The binding site on this cyanobacterial NUDIX domain-containing protein poses a problem of mixed chemistry. Charged and polar side chains lie among exposed backbone groups and a few hydrophobic residues, so a binder must fit the surface while replacing the hydrogen bonds it makes with water. The binder here is an antibody Fv, with a heavy chain (HC) and a light chain (LC).

Target: MSVEVALAMLQRDGRWLMQLRDEIPSIVAPGCWGLFGGHLDPGETPHQALRRELLEEIGWQPATLELVMVHHIPRRTAHVFQAPLSVPLDQLQLLEGQAMALVSAEELLTGSIWSTHLRSERPLADGLLEVMQQLLSPVAKPS

Starting design: VH: QVQLVQSGAEVKKPGASVKVSCKAFGYTFILYYIHWVRQAPGQGLEWVGWISIDFGRTNYAQKFQGRVTMTRDTSISTAYMELSRLRSDDTAVYYCARESNITGALDIWGQGTMVTVSS VL: DIQMTQSPSSVSASVGDRVTIACRASESILKFLNWYQQRPGKAPQLLIYAASNLESGVPSRFSGSGSGTDFTLTINSLQPEDFATYYCQQDLRAPWTFGGGTKLEIK

The predicted pose of the binder on its target:
Amino acid sequence: MSVEVALAMLQRDGRWLMQLRDEIPSIVAPGCWGLFGGHLDPGETPHQALRRELLEEIGWQPATLELVMVHHIPRRTAHVFQAPLSVPLDQLQLLEGQAMALVSAEELLTGSIWSTHLRSERPLADGLLEVMQQLLSPVAKPS
Amino acid sequence: QVQLVQSGAEVKKPGASVKVSCKAFGYTFILYYIHWVRQAPGQGLEWVGWISIDFGRTNYAQKFQGRVTMTRDTSISTAYMELSRLRSDDTAVYYCARESNITGALDIWGQGTMVTVSS
Amino acid sequence: DIQMTQSPSSVSASVGDRVTIACRASESILKFLNWYQQRPGKAPQLLIYAASNLESGVPSRFSGSGSGTDFTLTINSLQPEDFATYYCQQDLRAPWTFGGGTKLEIK
Repeated sequence: MSVEVALAMLQRDGRWLMQLRDEIPSIVAPGCWGLFGGHLDPGETPHQALRRELLEEIGWQPATLELVMVHHIPRRTAHVFQAPLSVPLDQLQLLEGQAMALVSAEELLTGSIWSTHLRSERPLADGLLEVMQQLLSPVAKPS
Repeated sequence: QVQLVQSGAEVKKPGASVKVSCKAFGYTFILYYIHWVRQAPGQGLEWVGWISIDFGRTNYAQKFQGRVTMTRDTSISTAYMELSRLRSDDTAVYYCARESNITGALDIWGQGTMVTVSS
Repeated sequence: DIQMTQSPSSVSASVGDRVTIACRASESILKFLNWYQQRPGKAPQLLIYAASNLESGVPSRFSGSGSGTDFTLTINSLQPEDFATYYCQQDLRAPWTFGGGTKLEIK
């Protein structure tokens, strides 16, 4: 069976909370923008895993996490959940990654986002643009 | 309406097996996990395990490991729990319950299936 | 395994009373605590999730509080339909475990 991950689409005022991943060669998508989340531990459901990952990565979890997409690719399945980001960014603790930012749908759809932290453009993690395009229904873009 | 409908009551002898069905209505079956929980007469609730409907992946409580098998048939939106080598202390009402994709809690429960194990 | 202990095991109360039911976890479960109501002969129904959030359609006289190891379900202004057994349940990690239940009898 494929490896399973759970990912969070945390939204505030039409913007999405993104993580700039560390520049470690051995991790997935080093130095790219991704979603908070991670692999399911043995015996976890996707919802359970995502609650754990959010506490570990930003020190906060929403009251609810709504499953909005299951994205299948070879050897990997991503369970994508959505929730409102109901606290200011300064109440979050970035415990994993280099930086985080709220990013508009328009910026996400370019596939590359400016990092104030790095003073450079950094791409989205591989495959994430497809996820964002599907989740922006009914405003699906042919690209 | 969203609901889970279970198969009818069963009477079994010790050493036999029982297979309980749980048919889902009103929601997209493959997106959810189904849990099984039992309740012996006059007793509390005991978790048996869960099944991922999409992948068929399962997780069982250790006391049932080796005796329980959870399966599903997605073409008819039905989950199953089979318990083998039945003992008198397996006499219980067996519930299926859906794990909410919003809260993680068990938000929809079947009506329960009474399984009686007697000689 | 995370053990859940409820108290009292039963309580008798009158319509209009305030009733409090306690639930204790054997280790911290943060806020990963749910409450269920089970009326006689019926399946359990979800009342409260994540310690303090009311499930849709649950009357506001129900409330939950607590975090870590100690949790409370409170019923304000008890009604006749609240005659039931109440269970707490942790969903931090498998195996999912339930409290022993509290049977509420209305006099």

Residues are numbered sequentially along each chain, not by an antibody scheme. All structures and outcomes are computed predictions, and real binding may differ. Each mutant is built on and compared with the working design, the best one so far.

## Mutant 1: HC position 55

HC F55I replaces a CDR-H2 phenylalanine that rests against target Glu4, His72 and Thr77. The substitution is predicted to improve binding and enters the working design. Ile55 keeps only the Glu4 contact, and HC Asn59 loses its hydrogen bond to the backbone of target Gly43. A smaller aliphatic group may fit more comfortably, but the contacts do not explain the gain.

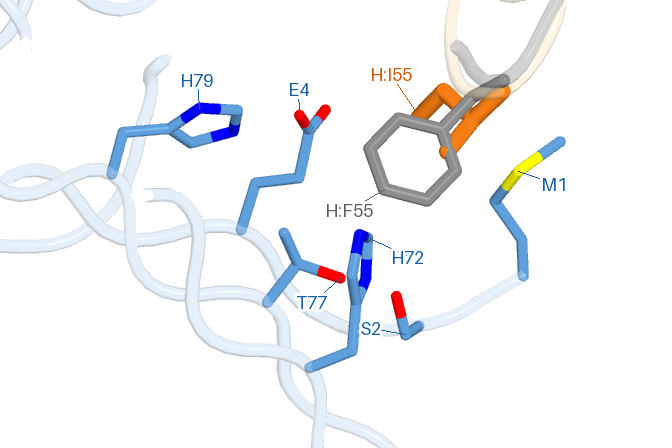
HC F55I, with the old side chain gray, the new one orange, and target residues including Glu4, His72 and Thr77 blue. Only one of the repeated predictions is pictured each time, with dashes for its possible hydrogen bonds; the discussion ignores those that don't recur across predictions.

## Mutant 2: CDR-H2 and CDR-L3

HC I55L comes with LC A94S and W96F. Beforehand, Ile55 touches target Glu4, Ala94 grazes Gly43 and Gln48, and Trp96 covers Thr45 and Gln48. Together they are predicted to improve binding, and all three are kept. Leu55 still meets Glu4, Ser94 settles against Gly43, and Phe96 retains Gln48. HC Arg57 also gains packing with target Glu4 and a hydrogen bond to the Ser2 backbone. The loops may seat better, though no single substitution can be credited.

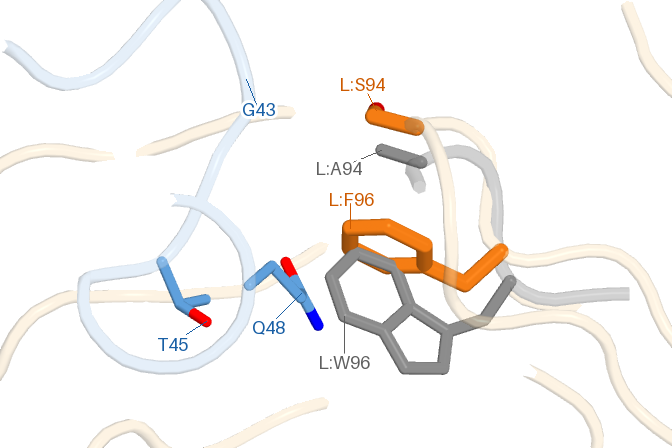
LC W96F and A94S beside target Gly43, Thr45 and Gln48.

## Mutant 3: HC position 57

HC R57K exchanges the arginine that lies along target Glu4, forms a salt bridge with it and bonds to the Ser2 backbone. Predicted binding is about the same, and arginine stays. Lysine keeps only the salt bridge, suggesting that charge matters more than the extra contacts.

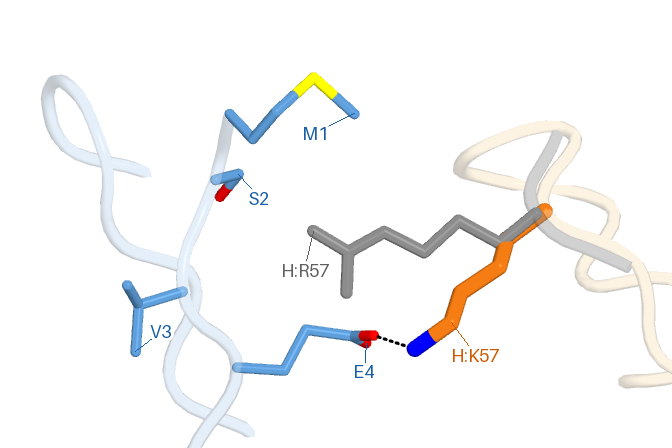
HC R57K near target Ser2 and Glu4.

## Mutant 4: HC position 99

HC E99Y alters a CDR-H3 glutamate that nestles against target Thr45 and hydrogen-bonds to it. This is predicted to impair binding severely and is dropped. The complex cannot be modelled with confidence; the rigid ring may be too large for this spot.

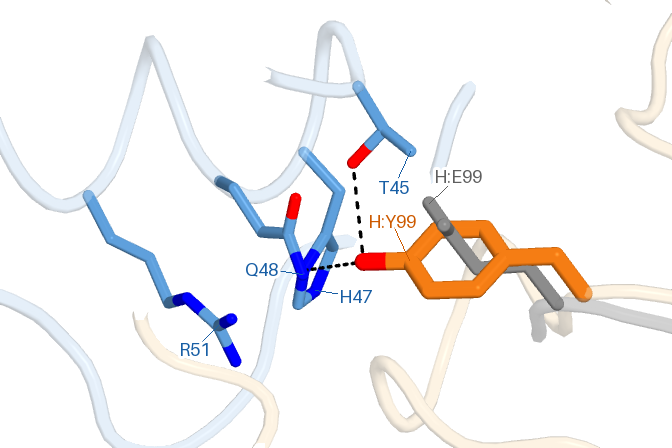
HC E99Y with target Thr45, His47, Gln48 and Arg51.

## Mutant 5: HC position 99

HC E99S puts serine in place of the same partner of target Thr45. The model predicts greatly impaired binding, so glutamate remains. No reliable structure emerges, but serine is plausibly too short to reach Thr45.

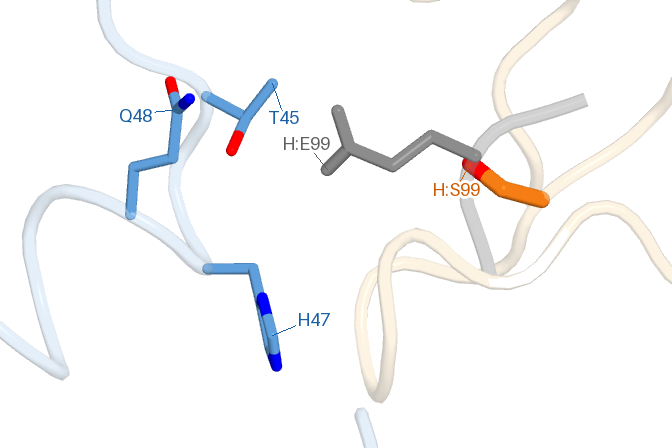
HC E99S near target Thr45, His47 and Gln48.

## Mutant 6: CDR-H2, CDR-L1 and CDR-L3

HC R57L is combined with LC F32V and F96D. Arg57 engages target Ser2 and Glu4, Phe32 leans on target Arg51, and Phe96 on target Gln48. The set is predicted to impair binding sharply and is discarded. The binder's placement becomes uncertain. Losing a salt bridge and two aromatic surfaces could each contribute.

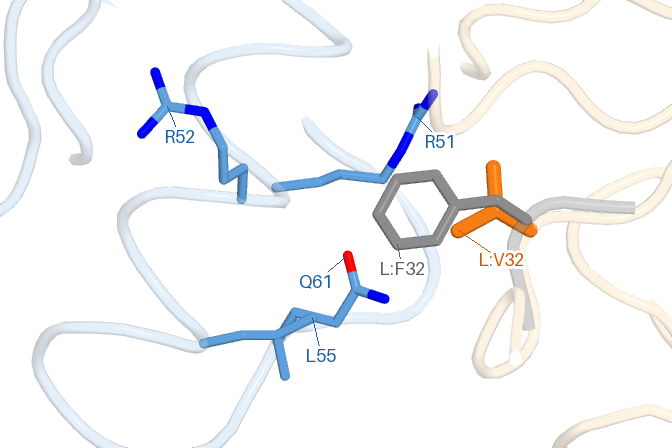
LC F32V facing target Arg51, Leu55 and Gln61.

## Mutant 7: LC position 32

LC F32W enlarges the CDR-L1 ring lying against target Arg51. It is predicted to improve binding and joins the working design. Trp32 keeps Arg51, extends to target Gln61 and Ala63, and hydrogen-bonds to Gln61. The backbones of HC Thr103 and LC Asp91 gain hydrogen bonds to Arg51, and LC Lys31 gains one to the Gln61 backbone. Tryptophan probably suits this patch because it offers both a broad face and a hydrogen bond donor.

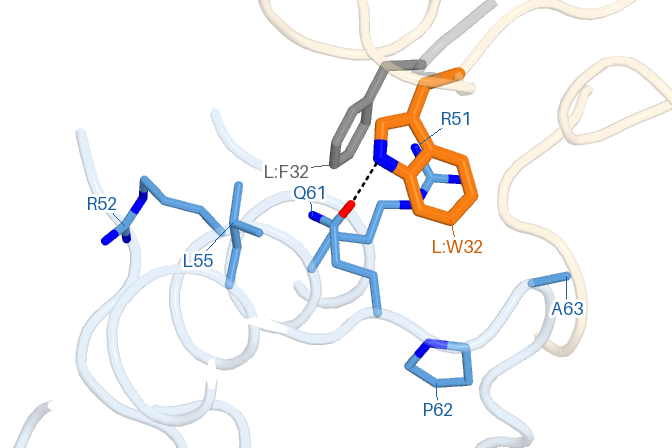
LC F32W with target Arg51, Gln61 and Ala63.

## Mutant 8: HC position 31

HC L31Y changes a CDR-H1 leucine that only brushes target Leu67 and Val70. Predicted binding hardly moves, and leucine is retained. Tyrosine makes equally faint contact, consistent with a tolerant position at the rim.

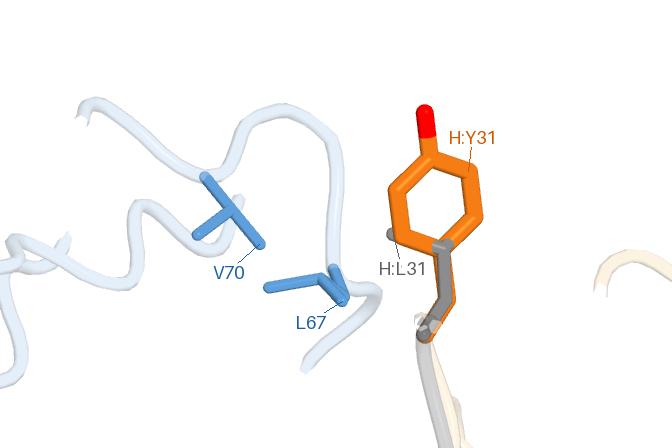
HC L31Y near target Leu67 and Val70.

## Mutant 9: LC position 32

LC W32D places an acid where tryptophan spans target Arg51, Gln61 and Ala63. The substitution is predicted to impair binding, so tryptophan stays. Asp32 forms a salt bridge with Arg51, but the ring's contacts disappear, as do the hydrogen bonds from HC Thr103 and LC Lys31. A charge pair apparently cannot repay those losses.

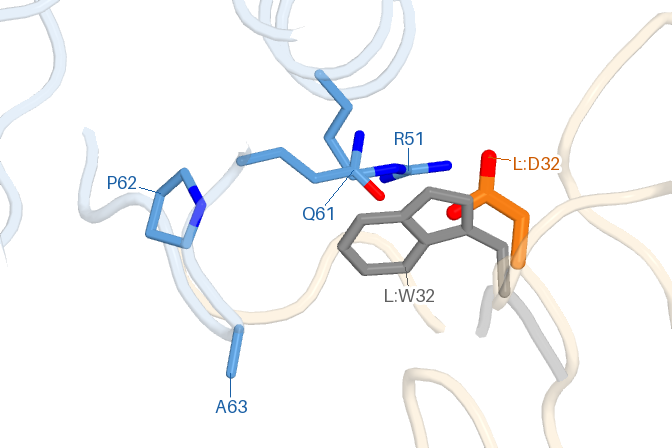
LC W32D beside target Arg51, Gln61 and Ala63.

## Mutant 10: CDR-H3 and CDR-L3

HC S100R accompanies LC L92H and S94T. The original residues respectively skim target His47, skim Gln48 and sit against Gly43. A large impairment of binding is predicted, and none is adopted. With no dependable model of the complex, crowding by the larger side chains is only a guess.

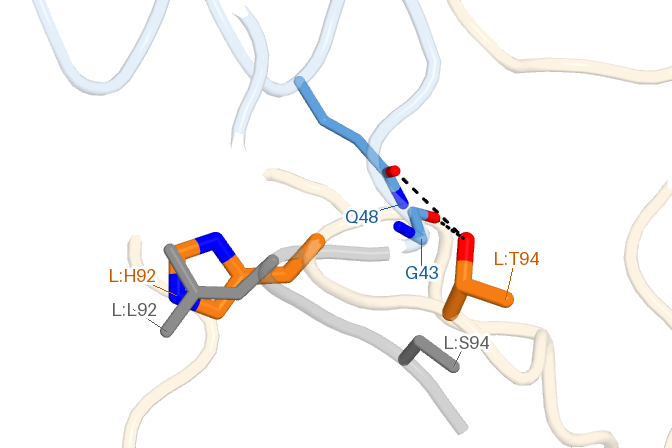
LC S94T and L92H near target Gly43 and Gln48.

## Mutant 11: HC position 99

HC E99Q turns the acid bonded to target Thr45 into an amide. Binding is predicted to be essentially unchanged, and the working design keeps glutamate. Glutamine preserves both the packing and the hydrogen bond. Taken with tyrosine and serine, this suggests that length and hydrogen bonding matter here more than charge.

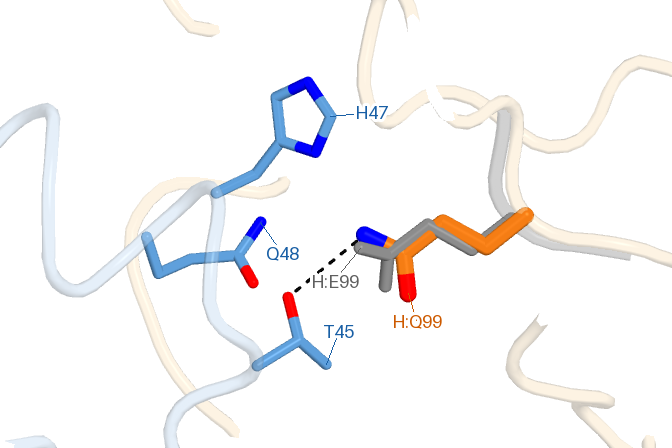
HC E99Q beside target Thr45, His47 and Gln48.

## Mutant 12: The HC loops

This mutant carries HC Y33R, R57K and I102L. Tyr33 covers target Thr45 and Pro46, and Arg57 holds Ser2 and Glu4. Ile102 lies against target Thr64 and Glu66 while its backbone bonds to His47 and the Leu65 backbone. The combination is predicted to impair binding heavily and is set aside. Its geometry is unresolved. Since R57K alone is neutral in an earlier background, suspicion falls on Y33R, I102L or both.

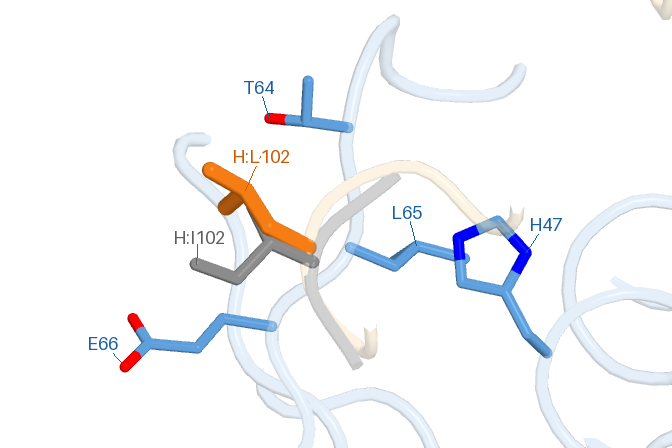
HC I102L with target His47, Thr64, Leu65 and Glu66.

## Mutant 13: CDR-H1 and CDR-H3

HC L31I, S100G and I102Y come together. Leu31 lightly touches target Leu67 and Val70, Ser100 grazes His47, and Ile102 engages His47 and Thr64 through Glu66. They are predicted to impair binding and are not kept. Ile31 packs more closely and Gly100 still grazes His47, but Tyr102 retains only Glu66. Elsewhere, HC Tyr33 and Asn101 gain hydrogen bonds, while HC Arg57 and LC Trp32 lose some packing. The lost backbone bonds at HC 102 are a plausible cause, though not an isolated one.

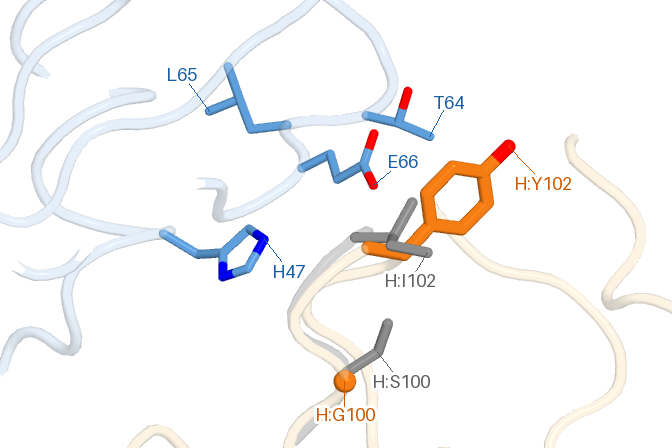
HC I102Y and S100G near target His47, Thr64, Leu65 and Glu66.

## Mutant 14: HC position 57

HC R57K again replaces the partner of target Ser2 and Glu4, now with LC Trp32 present. The prediction shows no appreciable change in binding, and arginine remains. Once more the salt bridge alone survives, and it seems sufficient.

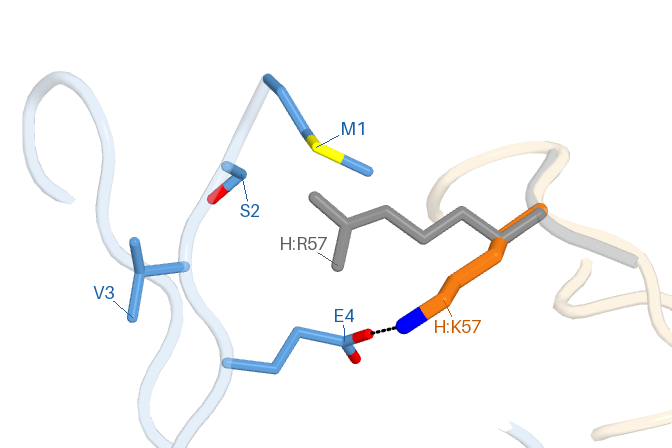
HC R57K beside target Met1 through Glu4.

## Mutant 15: HC position 104

HC G104L adds a side chain where glycine just reaches target His47, Gln48 and Arg51. It is predicted to impair binding greatly, so glycine stays. Leucine presses against all three, and the LC Leu92 backbone gains a bond to Gln48. However, HC Arg57 loses packing with target Glu4, and LC Trp32 with Ala63. Bulk against this helix may shift the whole binder, so added local contact need not mean a better fit.

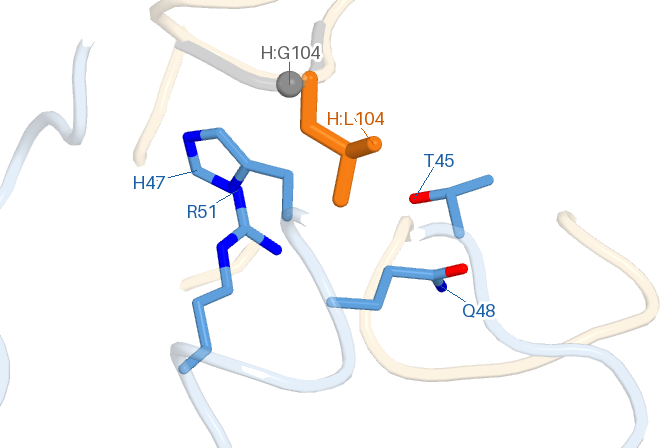
HC G104L facing target His47, Gln48 and Arg51.

## Mutant 16: CDR-H3 and LC framework

HC S100I and I102L are joined by LC Y49F. Ser100 brushes target His47, Ile102 engages His47 and Thr64 through Glu66, and Tyr49 rests on Thr64. Severely impaired binding is predicted, and the working design stands. The model settles on no trustworthy arrangement. I102L also appears in mutant 12, hinting that isoleucine's branching matters, but it is never tested alone.

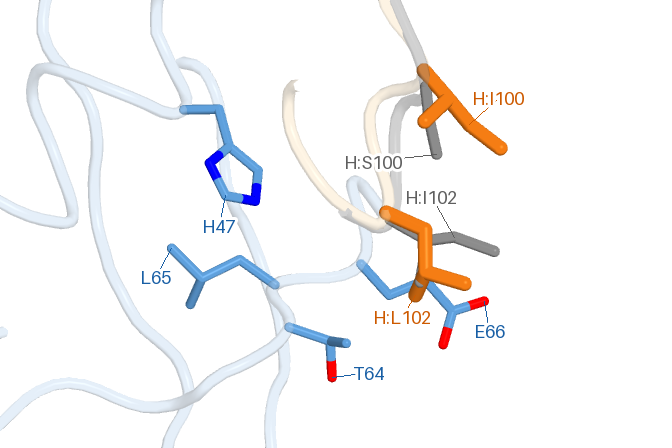
HC I102L and S100I with target His47, Thr64, Leu65 and Glu66.

## The resulting design

The best design overall is mutant 7, which is predicted to bind far better than the start. Relative to the start, it carries HC F55L and LC F32W, A94S and W96F.

Final design: VH: QVQLVQSGAEVKKPGASVKVSCKAFGYTFILYYIHWVRQAPGQGLEWVGWISIDLGRTNYAQKFQGRVTMTRDTSISTAYMELSRLRSDDTAVYYCARESNITGALDIWGQGTMVTVSS VL: DIQMTQSPSSVSASVGDRVTIACRASESILKWLNWYQQRPGKAPQLLIYAASNLESGVPSRFSGSGSGTDFTLTINSLQPEDFATYYCQQDLRSPFTFGGGTKLEIK

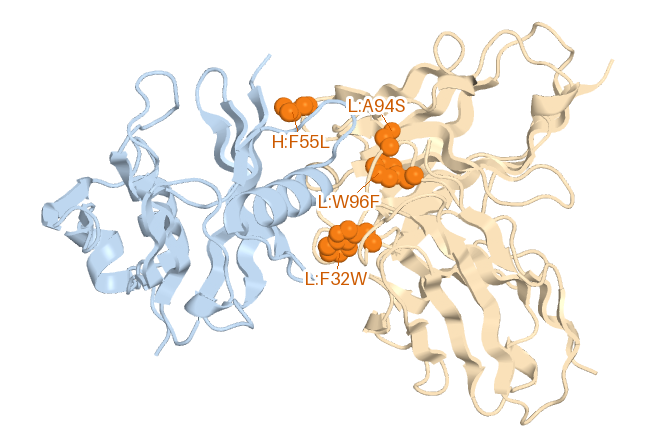
The final complex, with the target pale blue, the binder pale orange and side chains that differ from the start as orange spheres.

## What this target wants

The predictions favor a CDR-H3 that pairs its backbone with the target's, through HC Asn101 and Ile102 at target Leu67 and Leu65. They favor glutamate or glutamine at HC 99 to reach target Thr45, and glycine at HC 104 beside the helix.

On one flank, the preferred arrangement is LC Trp32 across target Arg51 and Gln61, with LC Asp91 supplying the salt bridge. On the other, it is arginine or lysine at HC 57 and an aliphatic residue at HC 55, both meeting target Glu4. HC Tyr33 and Trp50, with LC Ser94 and Phe96, cover the target from Gly43 to Gln48, though their separate contributions are untested.

The predictions argue against bulk at HC 104, a short or aromatic side chain at HC 99, and trading the LC 32 ring for an acid. Replacing HC Ile102 also calls for caution, since every combination that does so is predicted to impair binding.